# Antibody Fv design against a Bacillota polymerase nucleotidyl transferase domain-containing protein

Target sequence: MLSIKEIKNTTHKIAPNYPIKRVLLFGSYALGNANELSDVDLLVEFFENPISLFELAGFNEELREALKVSVDTVKLPLKKSSLINIDKVVSLYEQ

Starting Fv, with heavy (HC) and light (LC) chains each numbered sequentially: VH: QVQLVQSGAEVKKPGSSVKVSCKASGDTISNLEISWVRQAPGQGLEWMGGIDPKKDLKNYAPKFQDTVTITADKSTNTVYMEMRSLRSEDTAVYYCASLQRFPGGTDAFGPWGQGTLVTVSS VL: QSALTQPASVSGSPGQSITISCTGTSSDVESFYAVSWYQQHPGKAPKLMIFDDSKRPSGVSNRFSGSKSGNTASLTISGLQVEDEADYYCSSETVLRPVIVFGGGTKLTVL

A model of the two together, with the target as the first chain:
Amino acid sequence: MLSIKEIKNTTHKIAPNYPIKRVLLFGSYALGNANELSDVDLLVEFFENPISLFELAGFNEELREALKVSVDTVKLPLKKSSLINIDKVVSLYEQ
Amino acid sequence: QVQLVQSGAEVKKPGSSVKVSCKASGDTISNLEISWVRQAPGQGLEWMGGIDPKKDLKNYAPKFQDTVTITADKSTNTVYMEMRSLRSEDTAVYYCASLQRFPGGTDAFGPWGQGTLVTVSS
Amino acid sequence: QSALTQPASVSGSPGQSITISCTGTSSDVESFYAVSWYQQHPGKAPKLMIFDDSKRPSGVSNRFSGSKSGNTASLTISGLQVEDEADYYCSSETVLRPVIVFGGGTKLTVL
């Protein structure tokens, strides 16, 4: 099972290759109740609006390969109509 | 102003492969994001994947990840979709389409190619 | 099965208004980003009618309007005309994964 430190260090290595402004961790890893089957859940803010689907997919896949777990990447800002519930966040990267 | 013109219809046997071309005019493919969408006879639209030729970034729907390869040739302004290990259920019209980004919004498709019928039968 | 559910068919008479719904049906696929709508006549490529939930591209009649509330998007066609008879598809990018999905499609019949 990954530590938050491992996730943060990996994010710092990969995020600079993309037009990413900041990355926040949420979900089970941020809450401290992740298990070996848990996805890594990320909120990602880009400098571009809208961001290319292919930039987002590239970032997602590069992290998945490095961390060896499934990664979910949710674009910021969240719309008011979003059904995603965010309780706690941990800052992983900010440019 | 951007137009997408696809290669002609193909008839293939099961187990073979097909490579469909999508030639752009009115802009360089380096300024476009091209996706492939298929439609089996009497069925709906199904996104297969796409490419950003400028950065050579590719994204595939999970169903197609292992059998489809999308490539771009900037010198001929053409994107290709190759599907391997064809089965009869792969009989469909295959469209290429440009995925446009609208400021402050999300992506949407337009323009579309005319479609390429690929028939897989013995 | 598509994660975006549309009715299989709808019908209306010339001059009427009709609405086609598009609803996220899988809790595992979660919410969707903004929705786009496509019109497809038989034998033709799809045509973009609505993007970003409610915006029309240049050249699309103002008889076509879109809206979204919660996990359901709607395409409304007012002043229905015979040439509106076609298949209509919604599409969106899923929130948790960078993939695009289409709804199953709706056949509109004008009677």
């Amino acid at each position: 099972m990954l530590s938050i430190k491992e996730i943060k260090n990996t994010t710092h290595k990969i995020a600079p290759n993309y037009p990413i402004k900041r990355v926040l961790l949420f979900g089970s890893y941020a809450l401290g109740n992740a298990n070996e089957l848990s996805d890594v859940d990320l909120l990602v803010e880009f400098f571009e609006n809208p961001i290319s689907l292919f930039e987002l997919a590239g970032f997602n896949e590069e992290l998945r390969e490095a961390l060896k777990v499934s990664v979910d990447t949710v674009k910021l800002p969240l719309k008011k109509s979003s059904l995603i519930n965010i309780d706690k966040v941990v800052s992983l990267y900010e440019q | 102003q951007v137009q997408l013109v696809q290669s002609g219809a193909e008839v293939k046997k099961p187990g073979s492969s097909v490579k469909v071309s999508c030639k752009a005019s009115g802009d360089t493919i380096s300024n476009l994001e091209i996706s492939w969408v298929r439609q089996a006879p009497g069925q709906g639209l199904e996104w297969m994947g796409g490419i950003d030729p400028k950065k050579d970034l590719k994204n595939y729907a999970p169903k197609f990840q292992d059998t489809v390869t999308i490539t771009a040739d900037k010198s001929t302004n053409t994107v290709y979709m190759e599907m391997r290990s064809l089965r009869s259920e792969d009989t469909a019209v295959y469209y290429c389409a440009s995925l446009q980004r609208f400021p402050g919004g999300t992506d949407a498709f337009g323009p579309w190619g005319q479609g390429t019928l690929v028939t897989v039968s013995s | 099965q598509s994660a975006l559910t549309q009715p299989a068919s709808v019908s209306g008479s010339p001059g009427q208004s009709i609405t086609i719904s598009c609803t996220g049906t899988s809790s595992d696929v979660e919410s969707f980003y903004a929705v786009s709508w496509y019109q497809q006549h038989p034998g033709k490529a799809p045509k973009l009618m609505i993007f970003d939930d409610s915006k029309r591209p240049s050249g699309v009649s103002n008889r076509f309007s879109g809206s979204k509330s919660g996990n359901t998007a709607s395409l409304t066609i007012s002043g229905l005309q015979v040439e509106d008879e076609a298949d209509y598809y919604c599409s969106s990018e899923t929130v948790l994964r960078p993939v695009i999905v289409f709804g199953g499609g709706t056949k509109l019949t004008v009677l």

All structures and all gains, losses and ties described here come from computation, not measurement.

## CDR-H2 and the light-chain loops

Problem: HC G50 and I51, in CDR-H2, only graze target F54. What does HC G50V/I51Y do?

Solution: Predicted affinity is far lower, and the starting sequence remains the parent. The complex cannot be modelled with confidence. Added bulk may distort the loop, but neither change can be blamed alone.

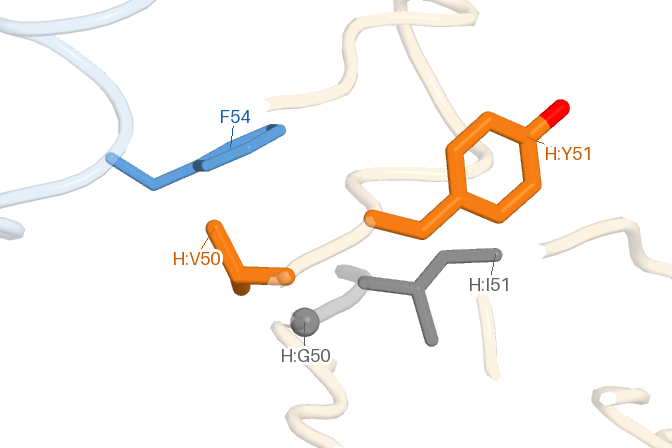
HC G50V/I51Y beside target F54, with old side chains gray, new ones orange and target residues blue. Here and below, any dashes link polar atoms that lie close in one sampled model; the discussion ignores those that don't recur across predictions.

Problem: HC D52 packs against target F54, while LC R97 in CDR-L3 has no stable target contact. How does HC D52F/LC R97K fare?

Solution: The predicted effect is positive, and this becomes the parent sequence. HC F52 lies against target F54 and E55, plausibly a better fit than a carboxylate beside a ring and another acid. LC K97 forms a salt bridge with target D72 and hydrogen bonds to S70 and the V71 backbone. Either change could account for the gain.

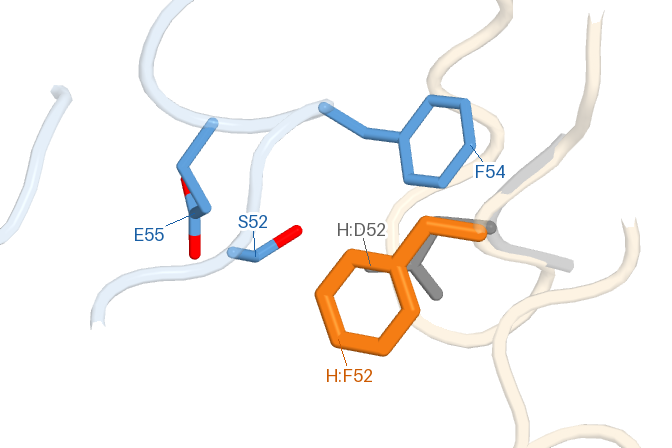
HC D52F with target S52, F54 and E55.

Problem: LC E30, in CDR-L1, rests against target L83. What follows from LC E30T?

Solution: Predicted affinity is about the same, so the parent sequence stays. The shorter threonine only brushes target L83, suggesting that this contact contributes little.

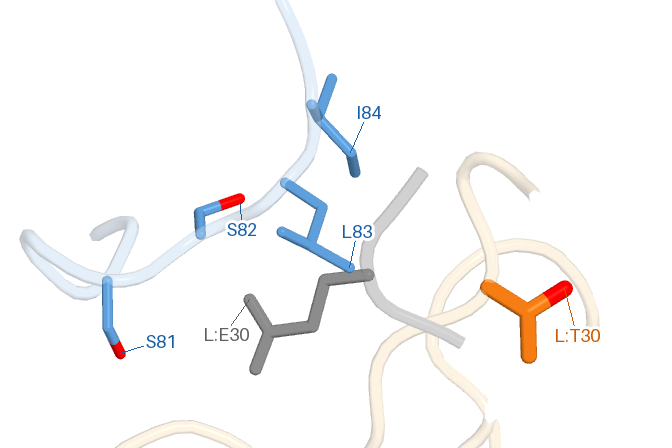
LC E30T near target S81, S82, L83 and I84.

Problem: LC E93, in CDR-L3, packs against target L53 and forms a salt bridge with K75. What happens with LC E93T?

Solution: The predicted effect is strongly negative, and the change is dropped. Threonine loses the salt bridge and hardly reaches target L53. LC Y33 gains packing on target L56 but loses its hydrogen bond to the K75 backbone, and HC packing on target E55 loosens. Glutamate probably supplies both the reach and the charge this site needs.

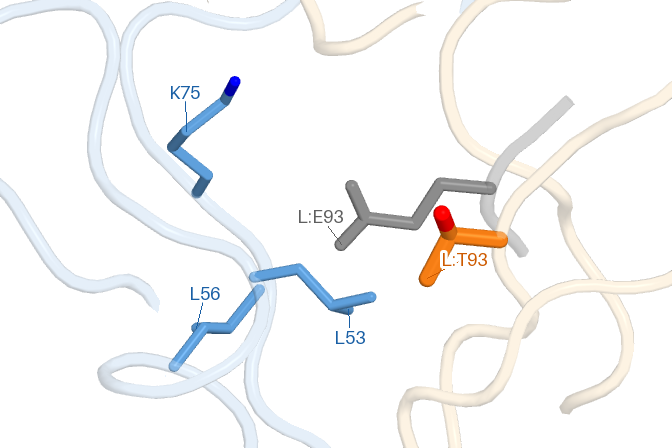
LC E93T with target L53, L56 and K75.

## CDR-H3 and the edges of the interface

Problem: In CDR-H3, HC P103 skims target N49 and P50, and HC G104 makes a backbone-to-backbone hydrogen bond with N49. What does HC P103I/G104V bring?

Solution: Predicted affinity is lower, and the parent sequence is kept. The hydrogen bond disappears, and both new side chains make only marginal contact. The proline and glycine may shape a turn that branched residues cannot reproduce.

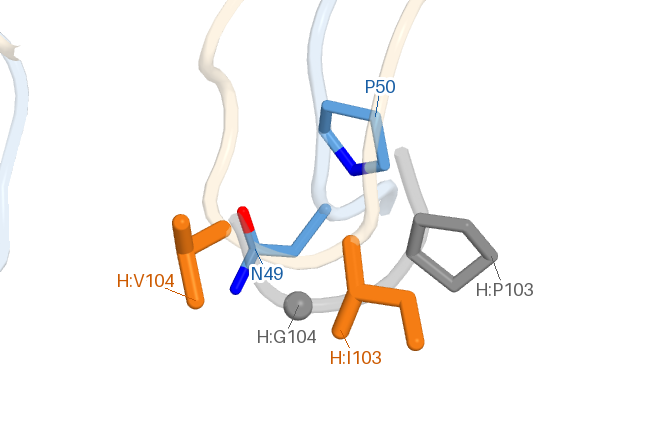
HC P103I/G104V beside target N49 and P50.

Problem: HC I51 lightly touches target F54, as LC D28 does target L83. How does HC I51S/LC D28E compare?

Solution: The predicted effect is neutral, and neither change is kept. HC S51 still grazes target F54, LC E28 has no lasting contact, and HC K55 stops packing on target E55. Both changed positions appear peripheral.

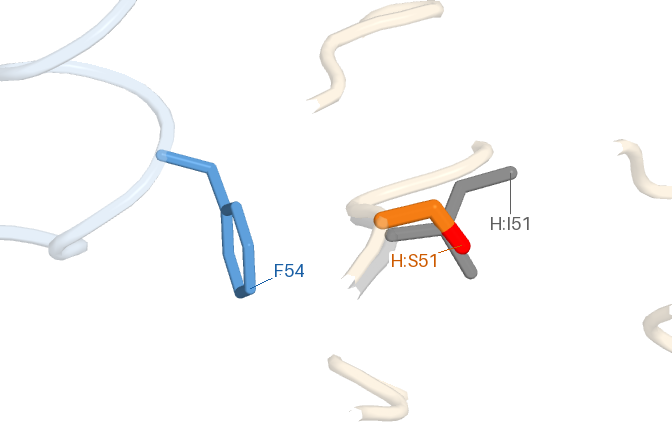
HC I51S near target F54.

Problem: LC E30 lies against target L83. LC L96 packs on target D72 and pairs backbone to backbone with T73. What is the result of LC E30D/L96Y?

Solution: Predicted affinity is higher, making this the parent sequence. LC Y96 preserves the old contacts and adds packing on target V74, while LC D30 has no steady contact. The ring's wider coverage of this target strand is a plausible cause, although the changes are not tested separately.

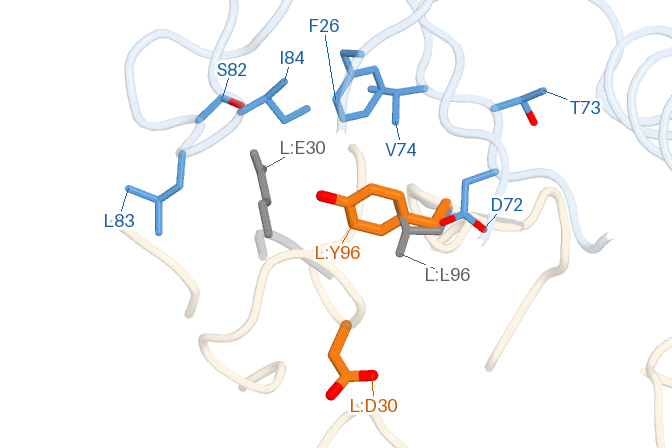
LC E30D/L96Y with target D72, T73, V74 and L83.

Problem: HC G105 sits loosely by target N49, P50 and K75, and LC D28 by target L83. What comes of HC G105N/LC D28G?

Solution: Predicted affinity is essentially unchanged, so the parent sequence stands. HC N105 packs on target K75 and LC Y96 gains a hydrogen bond to T73, but HC L99 loses its packing on target L53. LC G28 makes no stable contact. The gains and losses may cancel.

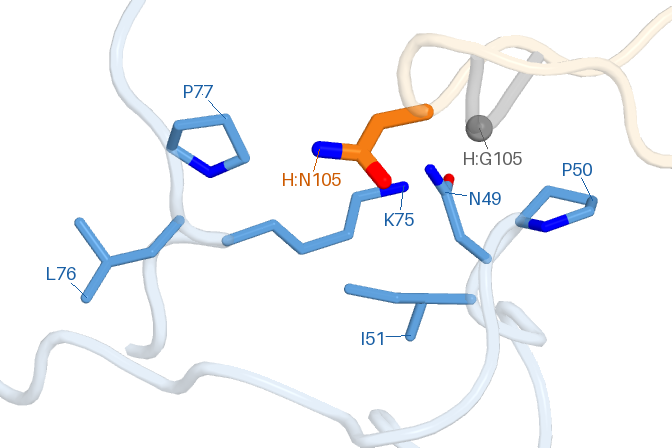
HC G105N near target N49, P50 and K75.

## Around target L53 and K75

Problem: LC E93 engages target L53 and K75, and LC V95 packs against target V74. What does LC E93S/V95T do?

Solution: Predicted affinity is much lower, and the candidate is discarded. LC S93 has no salt bridge and scarcely meets target L53, while LC T95 packs on target I84 instead of V74. New light-chain contacts with target K79 accompany lost hydrogen bonds to the K75 and V71 backbones. Given LC E93T, losing the glutamate could be explanation enough.

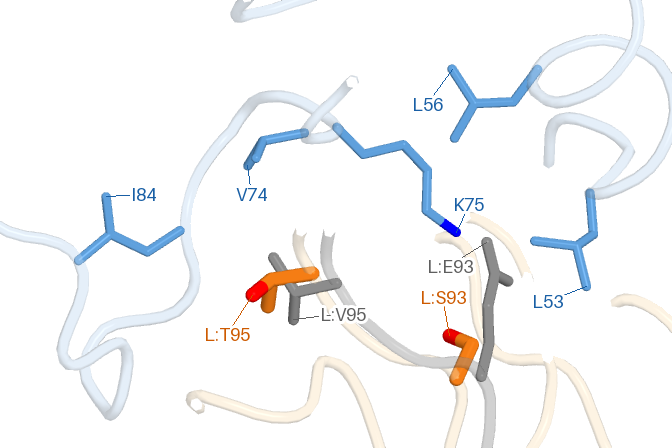
LC E93S/V95T with target L53, V74, K75 and I84.

Problem: HC N59, in CDR-H2, packs on target F54 and A57, and LC E93 contacts target L53 and K75. How does HC N59R/LC E93L perform?

Solution: The predicted effect is large and negative, so the parent sequence is retained. Both new residues keep the old packing, but the salt bridge to target K75 is gone, as are the LC Y96 backbone pairing and HC L99 packing. Hydrophobic contact alone seems insufficient at LC 93, though the arginine may share the blame.

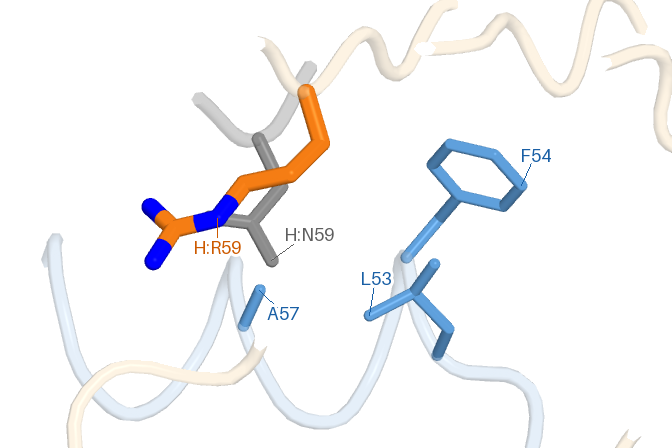
HC N59R with target L53, F54 and A57.

Problem: LC P98, in CDR-L3, lies against L56, A57 and N60 of the target helix. What is the effect of LC P98Q?

Solution: Predicted affinity is lower, and proline stays. Glutamine loses target N60, although it adds packing on L53 and hydrogen bonding to T73. The contacts do not readily explain the decline; proline's rigidity may help hold the loop in shape.

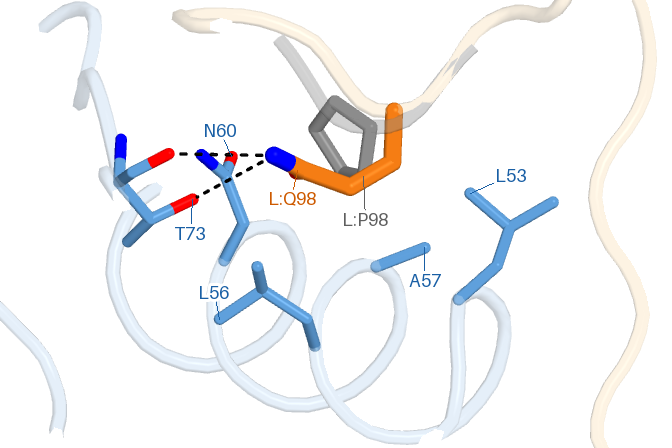
LC P98Q with target L53, L56, A57, N60 and T73.

Problem: HC D107, in CDR-H3, makes only slight contact with target L53. What happens with HC D107Y?

Solution: The predicted effect is positive, and the change enters the parent sequence. Tyrosine packs on target L53 and hydrogen bonds to K75 and the backbone of I51 and L53. HC W47 also gains packing on target L53, while HC K55 loses packing on target E55. A long aromatic side chain with a polar tip probably suits this mixed surface better than a short acid.

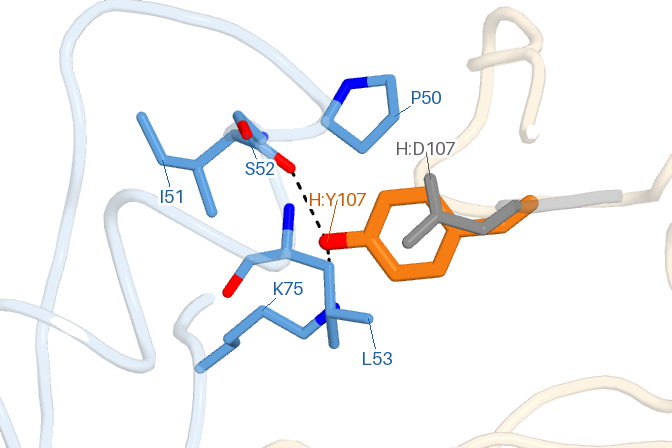
HC D107Y with target I51, L53 and K75.

## CDR-L1 and the heavy-chain contacts

Problem: LC V29, in CDR-L1, just brushes target L83. What does LC V29D change?

Solution: Predicted affinity holds about level, and the change is not adopted. The aspartate has no steady contact, although neighboring LC D30 now hydrogen bonds to target S82 and packs on L83. Contacts at this edge seem to matter little.

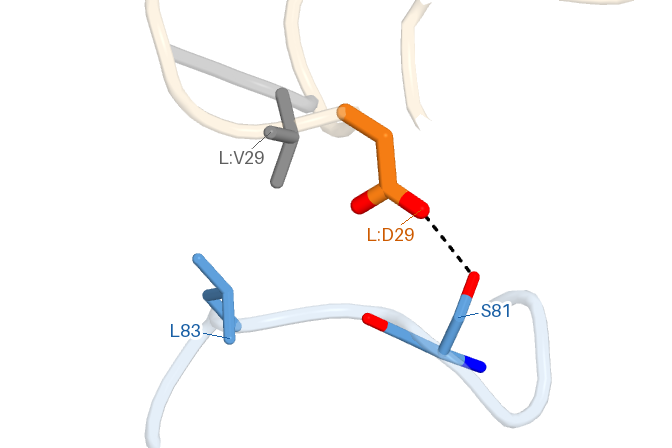
LC V29D near target S81 and L83.

Problem: In the parent sequence, HC F52 packs on target S52, F54 and E55. How does HC F52L compare?

Solution: The predicted effect is neutral, and phenylalanine remains. Leucine loses target S52 but still covers F54 and E55, and HC K55 regains packing on target E55. An aromatic ring appears unnecessary here.

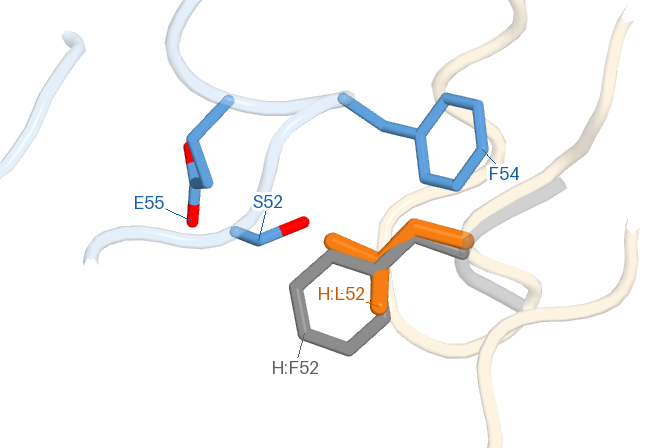
HC F52L with target S52, F54 and E55.

Problem: HC L99, in CDR-H3, packs on target L53. LC Y33, in CDR-L1, packs on target K75 and hydrogen bonds to its backbone. What follows from HC L99D/LC Y33F?

Solution: Predicted affinity is far lower, and both changes are rejected. HC D99 contacts target F54 instead of L53, and LC F33 keeps its packing but loses the hydrogen bond. HC R101 also loses a salt bridge to target E48, and HC Y107 its bond to the target I51 backbone. A charge in a hydrophobic patch, the missing hydroxyl, or both may be responsible.

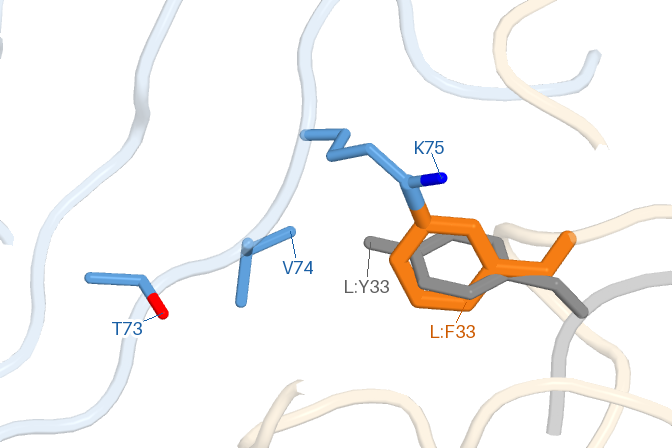
LC Y33F with target T73, V74 and K75.

Problem: HC F52 covers target S52, F54 and E55. What does HC F52Y do?

Solution: Predicted affinity is about equal, leaving the parent sequence in place. Tyrosine packs on the same residues, and its hydroxyl appears to add nothing.

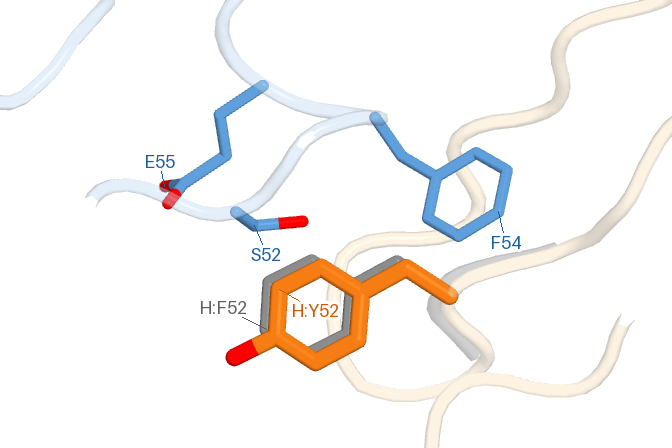
HC F52Y with target S52, F54 and E55.

Problem: HC G50 grazes target F54, while HC Y107 packs on target L53 and hydrogen bonds to I51, L53 and K75. How does HC G50N/Y107W fare?

Solution: The predicted effect is strongly negative, and the parent sequence is kept. No reliable binding arrangement emerges. As with HC G50V/I51Y, this could mean that HC 50 has little room for a side chain, but the bulky tryptophan, which lacks tyrosine's hydroxyl, could also be the cause.

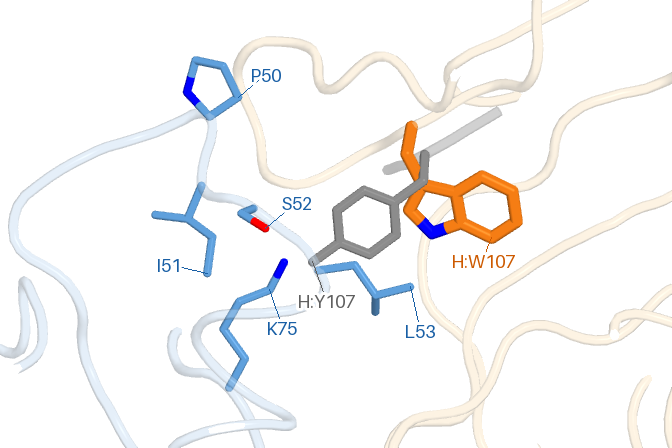
HC Y107W with target I51, L53 and K75.

## What the target asks of a binder

The best design carries HC D52F/D107Y and LC E30D/L96Y/R97K. Its interface is modelled with confidence, and its predicted affinity is far higher than that of the starting Fv.

Final sequence: VH: QVQLVQSGAEVKKPGSSVKVSCKASGDTISNLEISWVRQAPGQGLEWMGGIFPKKDLKNYAPKFQDTVTITADKSTNTVYMEMRSLRSEDTAVYYCASLQRFPGGTYAFGPWGQGTLVTVSS VL: QSALTQPASVSGSPGQSITISCTGTSSDVDSFYAVSWYQQHPGKAPKLMIFDDSKRPSGVSNRFSGSKSGNTASLTISGLQVEDEADYYCSSETVYKPVIVFGGGTKLTVL

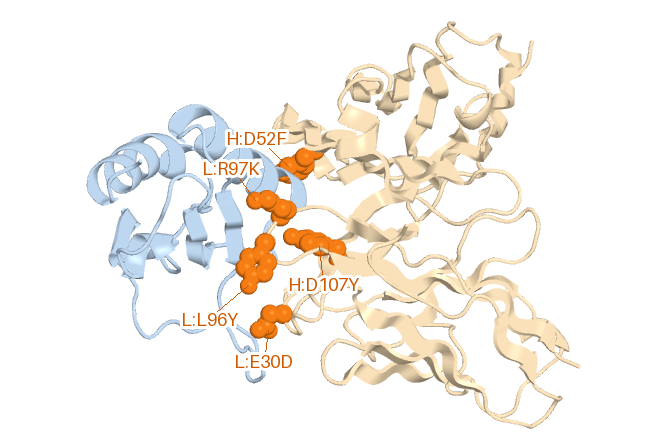
The final complex, with the target pale blue, the binder pale orange and side chains that differ from the start as orange spheres.

The predictions favor a binder that covers target L53 and F54 with hydrophobic side chains while satisfying nearby K75. The best-supported choices are glutamate at LC 93 and tyrosine at HC 107, each of which engages both of the target residues L53 and K75. Phenylalanine, leucine and tyrosine serve about equally at HC 52, against target F54. LC P98 is preferred over glutamine against the helix.

Evidence from paired changes also favors LC Y96 and K97 along target S70 to V74, HC L99 on target L53, and the LC Y33 hydroxyl at the target K75 backbone. LC 28 to 30, near target L83, tolerate the changes tried.

The predictions argue against removing the charge at LC 93 and, less conclusively, against enlarging HC G50, replacing HC P103 and G104 with branched residues, or putting an acid at HC 99.